# Nanobody design against YkuD

The target was the putative L,D-transpeptidase YkuD from Bacillota.

Target sequence: MYLSPYIYSFLPLLRSPASYSITINVAARQLTLFKDGKVFKSYPVAVGKPSTPTPRGNFTIINKAVNPGGPFGARWLGLSKKGYGIHGTNNPSSIGKAVSNGCIRLHNPNVIELYNLVPIGTPVRIV

Starting nanobody, numbered sequentially along the chain: QLQLVESGGGLVQPGGSLRLSCEASGFTFSDLDFGWYRQAPGKQRELVAFITFGGSTEYADSVKGRFTISRDNAKNTVYLQMNSLRPEDTAIYYCAAYDIGTPTFQVYWGKGTPVTVSS

All structures and shifts in binding were computed, and none was checked by experiment.

## CDR3 at the target's Trp76 and CDR2 at its Tyr84

Step 1 made the change Phe105Leu in CDR3, where the phenylalanine rested against the target's Ala65, Pro68 and Trp76. The predicted verdict was a large loss. The variant could not be placed reliably on the target, suggesting that this nonpolar patch needed a broad, flat ring that leucine could not supply. The starting nanobody remained the working design.

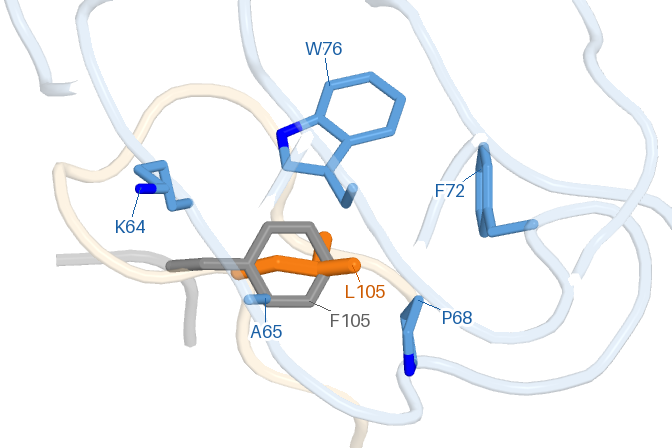
Phe105Leu beside target Ala65, Pro68, Phe72 and Trp76, with the old side chain gray, the new one orange and target residues blue. Dashes in these pictures mark polar contacts in a single prediction; the text follows the consensus of the predictions, so the two can differ.

Step 2 introduced Phe50Leu/Phe105Tyr, altering the same CDR3 ring and a CDR2 ring that lay against target Pro71 and Phe72. Once both were in the sequence, predicted affinity was far lower. No dependable binding geometry emerged. Reduced packing at position 50 or a poorly accommodated hydroxyl at 105 could have been responsible, and neither change was kept.

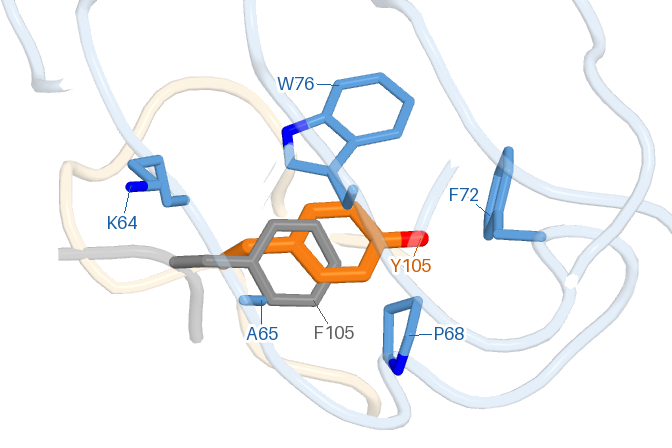
Phe105Tyr with target Ala65, Pro68, Phe72 and Trp76.

Step 3 placed Gly54Arg in CDR2, at a glycine with no persistent target contact. With it installed, the nanobody was predicted to be a better binder. Arg54 hydrogen-bonded to the backbone of target Lys82 and leaned on Tyr84, so its long side chain probably reached surface that glycine had left unused. This variant became the working design.

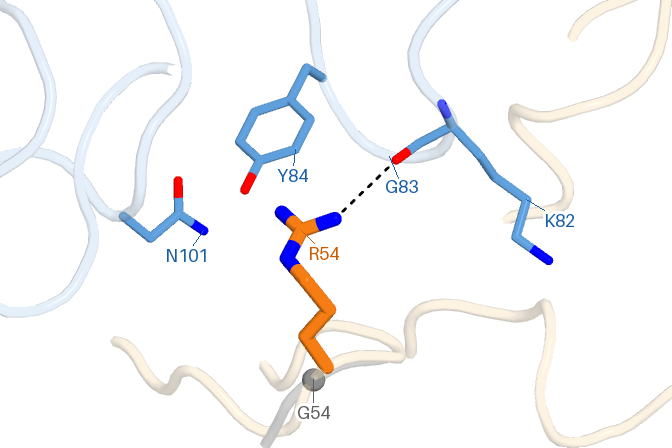
Gly54Arg with target Lys82, Gly83, Tyr84 and Asn101.

Step 4 repeated Phe105Leu in this background, where the ring met target Ala65, Pro68, Phe72 and Trp76. The modelled interaction was much weaker than that of the working design. The complex again became uncertain, implying that the binder's Arg54 could not compensate for the missing ring. Phe105 stayed.

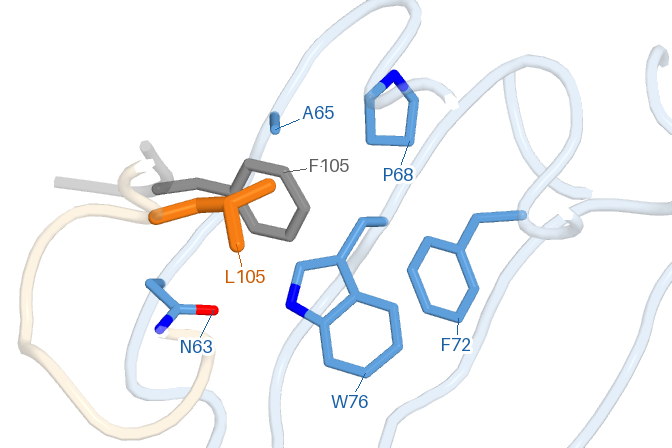
Phe105Leu with target Asn63, Ala65, Pro68, Phe72 and Trp76.

## The target's Lys82, Asn63 and Asn101

Step 5 combined Asp31Ser/Arg54Leu/Thr102Gln/Phe105Leu. Asp31 of CDR1 had formed a salt bridge with target Lys82, Arg54 had engaged target Lys82 and Tyr84, and the Thr102 backbone had hydrogen-bonded to target Asn63, while Phe105 covered its usual patch. The computed result was a heavy loss, and the set was dropped. No reliable complex was obtained. Because Phe105Leu alone had done the same, little could be inferred about the other changes.

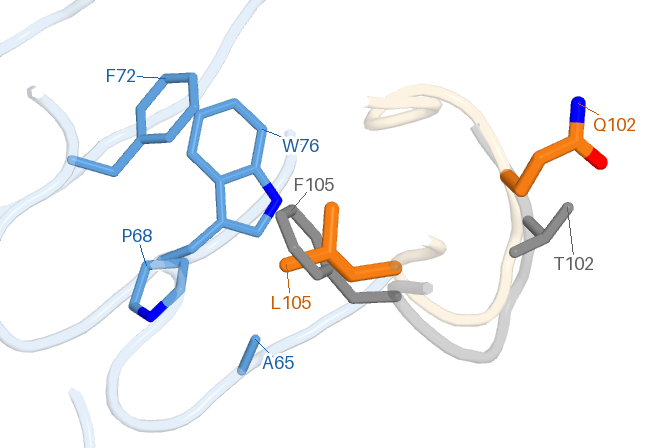
Phe105Leu and Thr102Gln with target Ala65, Pro68, Phe72 and Trp76.

Step 6 made Phe53Leu/Thr102Ser. The CDR2 phenylalanine had lain against target Lys82 and Gly83, and the CDR3 threonine had bonded to target Asn63 through its backbone. With the pair in the sequence, predicted affinity was far higher, and both entered the working design. Leu53 touched target Gly83, and Ser102 preserved the backbone bond. Elsewhere, the binder's Arg54 gained a hydrogen bond to the backbone of target Gly83, and its Ile100 reached target Phe72. Smaller side chains may have let both loops settle more closely, although neither change was tested alone.

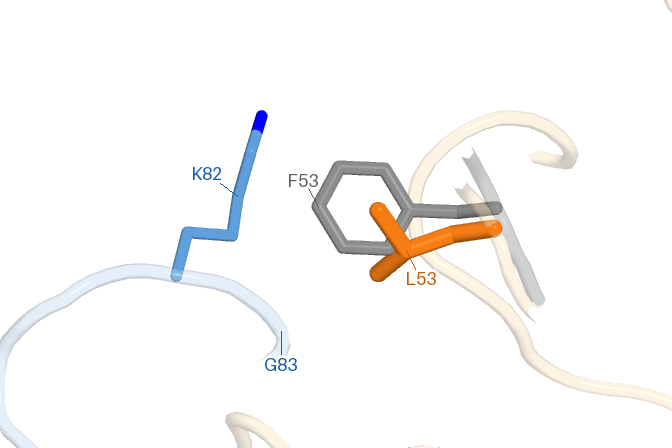
Phe53Leu with target Lys82 and Gly83.

Step 7 introduced Ser56Asp at a CDR2 serine in contact with target Asn101. The resulting nanobody was predicted to be a roughly equivalent binder. Asp56 kept that contact, and the binder's Glu58 gained a hydrogen bond to the same asparagine. The new bond may have done little more than replace bonds to water. The working design kept serine.

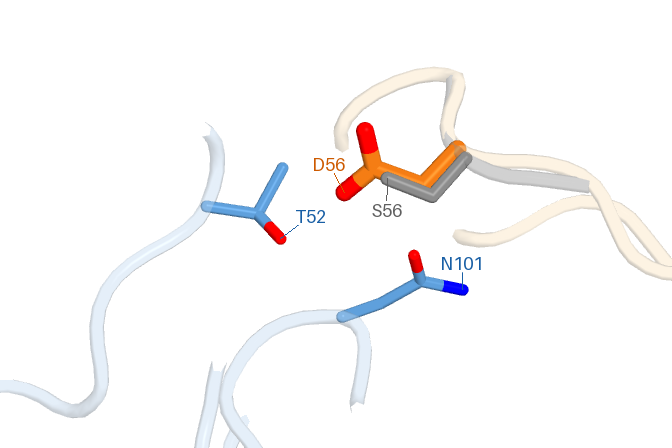
Ser56Asp with target Thr52 and Asn101.

## The target's Pro68–Phe72 loop and Asn63 strand

Step 8 combined Phe50Ala/Thr52Val/Ser102Arg/Phe105Arg. In CDR2, Phe50 had covered target Gly70, Pro71 and Phe72, and Thr52 had grazed target Asn101. In CDR3, Ser102 had bonded to target Asn63, and Phe105 had occupied the patch around target Trp76. Carrying these changes, the binder formed a far weaker predicted interaction than the working design, which was retained. The variant had no well-defined placement, plausibly because both rings were gone and a charge faced nonpolar surface.

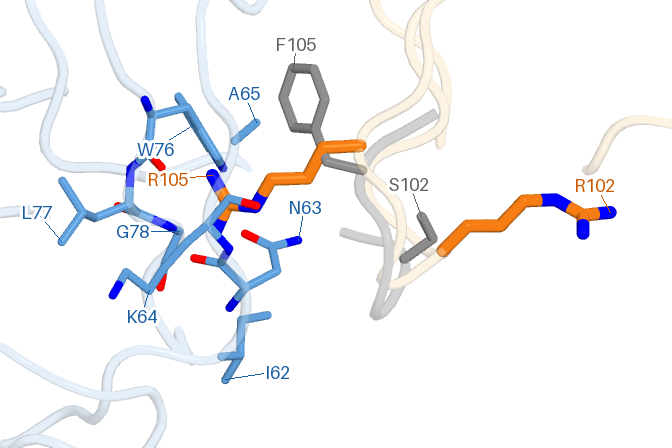
Phe105Arg and Ser102Arg, overlaid on the earlier design's pose, with target Ile62, Asn63, Ala65 and Trp76.

Step 9 made Tyr98His/Phe105Trp in CDR3. Tyr98 had contacted target Gly69, Gly70 and Phe72 and hydrogen-bonded to the Gly70 backbone, while Phe105 sat on the adjoining patch. The predicted verdict was a loss, and the pair was discarded. His98 bonded to the backbone of target Pro68 and touched Gly69, and Trp105 retained target Ala65, Pro68 and Trp76. Neither reached target Phe72, and the binder's Ile100 left target Gly83. Ring shape therefore seemed to matter as well as aromatic character.

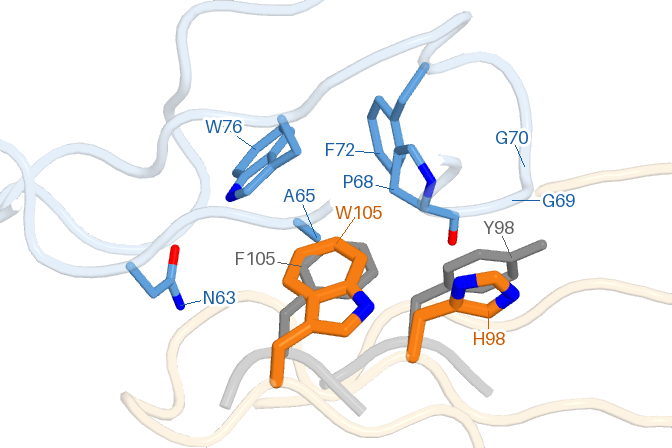
Phe105Trp and Tyr98His with target Pro68, Gly69, Gly70, Phe72 and Trp76.

Step 10 introduced Ser102Phe at the residue whose backbone bonded to target Asn63. Once it was in the sequence, computed affinity was lower. Phe102 lay against target Ile62, but the backbone bond disappeared, as did the contact between the binder's Ile100 and target Phe72. The bulky ring probably displaced CDR3, and serine was kept.

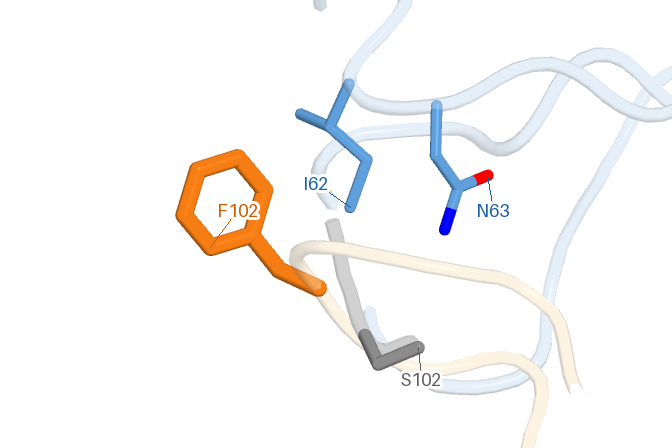
Ser102Phe with target Ile62 and Asn63.

Step 11 made Tyr98Arg/Gly101Thr, replacing the tyrosine on the target's loop and a glycine that brushed target Ile62 and Asn63. With these installed, the nanobody was predicted to be a much poorer binder and was set aside. Arg98 bonded to the backbone of target Pro68 and Gly69 and touched Phe72, while Thr101 met target Lys82. However, the binder's Leu47 and Ile100 lost target Pro71 and Phe72, respectively. The new polar bonds apparently did not make up for the disturbed nonpolar packing.

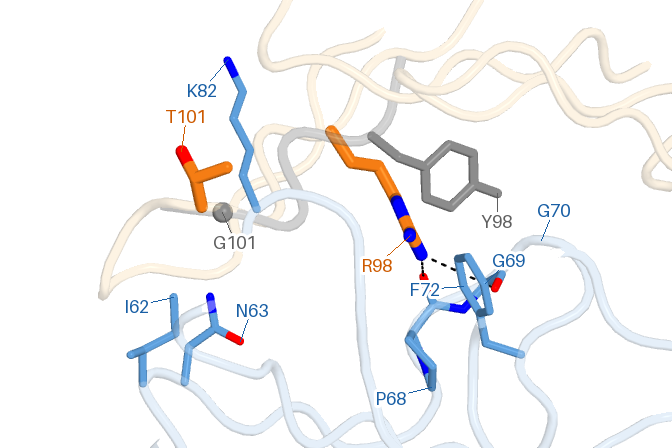
Tyr98Arg and Gly101Thr with target Asn63, Pro68, Gly69, Phe72 and Lys82.

## CDR1 and the flanks of CDR2 and CDR3

Step 12 paired Leu32Tyr/Ser102Gly. Leu32 in CDR1 had made no lasting contact, whereas Ser102 held the backbone bond to target Asn63. The modelled interaction about matched that of the working design, which stayed unchanged. Tyr32 likewise found no stable partner, and Gly102 kept the bond, as was reasonable for a contact made by the main chain.

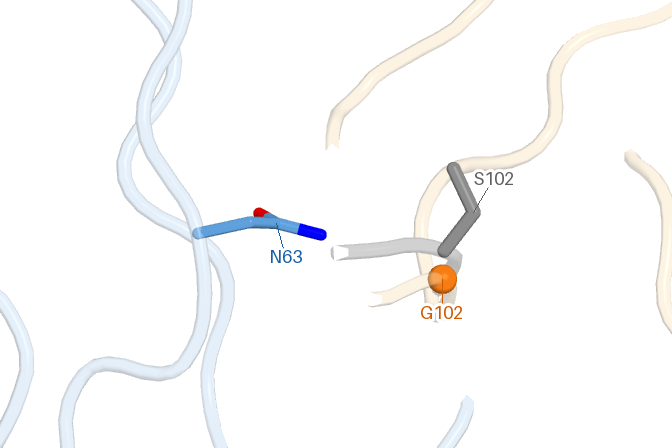
Ser102Gly with target Asn63.

Step 13 combined Asp31Pro/Arg54Tyr/Tyr98Arg/Gly101Asp. Asp31 had paired with target Lys82, and Arg54 had bonded to the backbone of target Gly83 and Asn101 while resting on Tyr84. Tyr98 had held the target's loop around Gly70, and Gly101 had skimmed target Ile62 and Asn63. The computed verdict was a large loss, and nothing was carried forward. No trustworthy complex was available to locate the cause, although removing the salt bridge and the hydrogen bonds of Arg54 may have contributed.

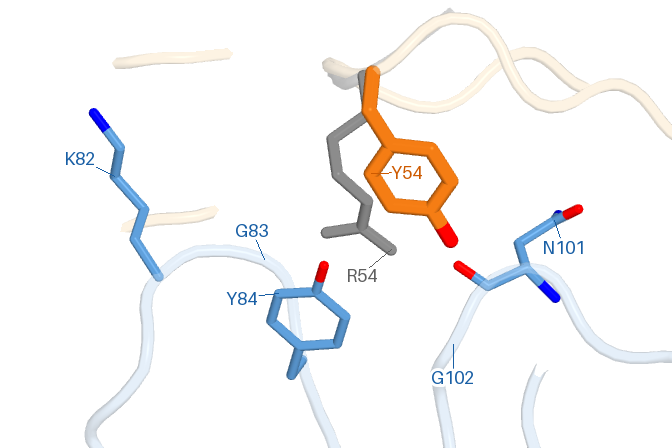
Arg54Tyr, overlaid on the earlier design's pose, with target Lys82, Gly83, Tyr84 and Asn101.

Step 14 made Ser56Asp/Tyr98Arg/Ser102Gly/Phe105Trp. The serines had contacted target Asn101 and Asn63, respectively, and both rings had met target Phe72 and its surroundings. With these in the sequence, predicted affinity was far lower, and the set was rejected. Asp56 and Gly102 preserved the earlier contacts. Arg98 touched only target Phe72, Trp105 lost target Phe72 and Trp76, and the binder's Ile100 also left Phe72. Since the serine changes had appeared in neutral variants, the ring replacements were the likelier cause.

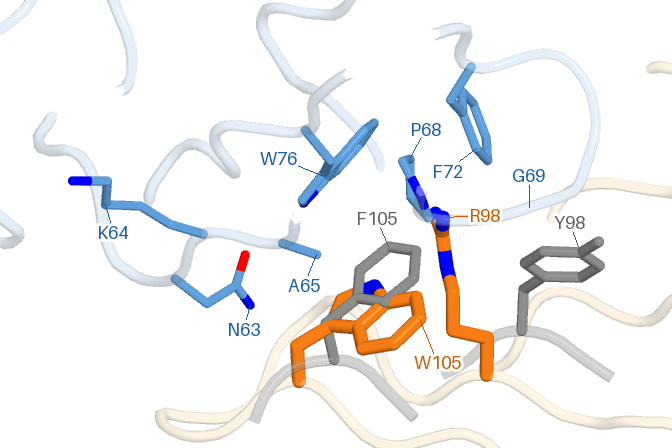
Phe105Trp and Tyr98Arg with target Ala65, Pro68, Gly69, Phe72 and Trp76.

Step 15 combined Thr52Asn/Ser56Asp/Gly101Thr/Val107Arg. Ser56 had rested on target Asn101, which the binder's Thr52 only grazed. Gly101 had lightly touched target Ile62 and Asn63, and Val107 had just reached target Pro68. With the set installed, the nanobody was predicted to be a superior binder and became the working design. Arg107 bonded to the backbone of target Pro68 and lay against Gly69. Asp56 stayed on target Asn101, which gained a hydrogen bond from the binder's Glu58, while Asn52 and Thr101 made only marginal contact. The binder's Tyr37, Leu47 and Phe50 all lost target Gly70. The longer reach of Arg107 offered a plausible explanation, but no variant isolated it.

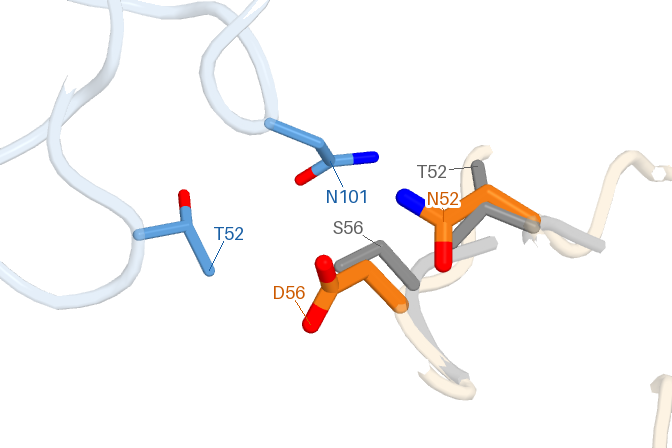
Ser56Asp and Thr52Asn in the binder, with the target's Thr52 and Asn101.

## The interface as a whole

The best design carried Thr52Asn/Phe53Leu/Gly54Arg/Ser56Asp/Gly101Thr/Thr102Ser/Val107Arg and was predicted to bind far better than the starting nanobody.

Final sequence: QLQLVESGGGLVQPGGSLRLSCEASGFTFSDLDFGWYRQAPGKQRELVAFINLRGDTEYADSVKGRFTISRDNAKNTVYLQMNSLRPEDTAIYYCAAYDITSPTFQRYWGKGTPVTVSS

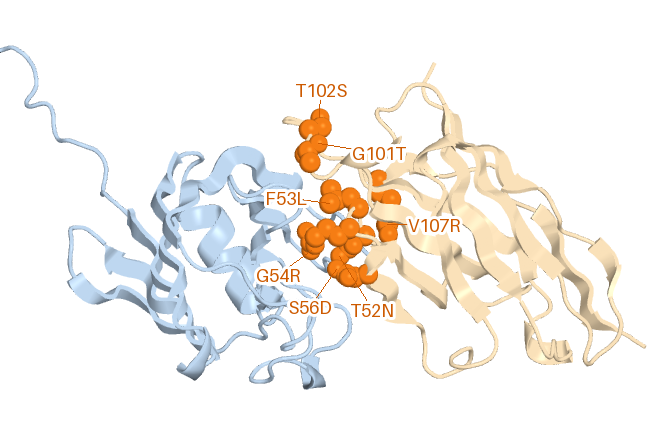
The whole final complex, with the target pale blue, the binder pale orange and side chains that differ from the start as orange spheres.

The predictions favored a nonpolar core of binder Phe50, Tyr98, Ile100 and Phe105 over the target's Pro68–Phe72 loop and Trp76. The evidence was clearest for phenylalanine at 105, since positions 50 and 98 were changed only in combinations and 100 was never varied.

Around that core, they favored arginine at 54, reaching the target's backbone and Tyr84, and, within combined changes, leucine at 53 and arginine at 107. Position 102 suited a small residue that preserved the backbone bond to target Asn63. The binder's Asp31 and Glu58 retained salt bridges to target Lys82 and Arg105, while position 56 accepted serine or aspartate. The predictions argued against replacing the core rings, even with other aromatics, adding bulk at 102, or gaining polar contacts at the expense of packing on target Phe72.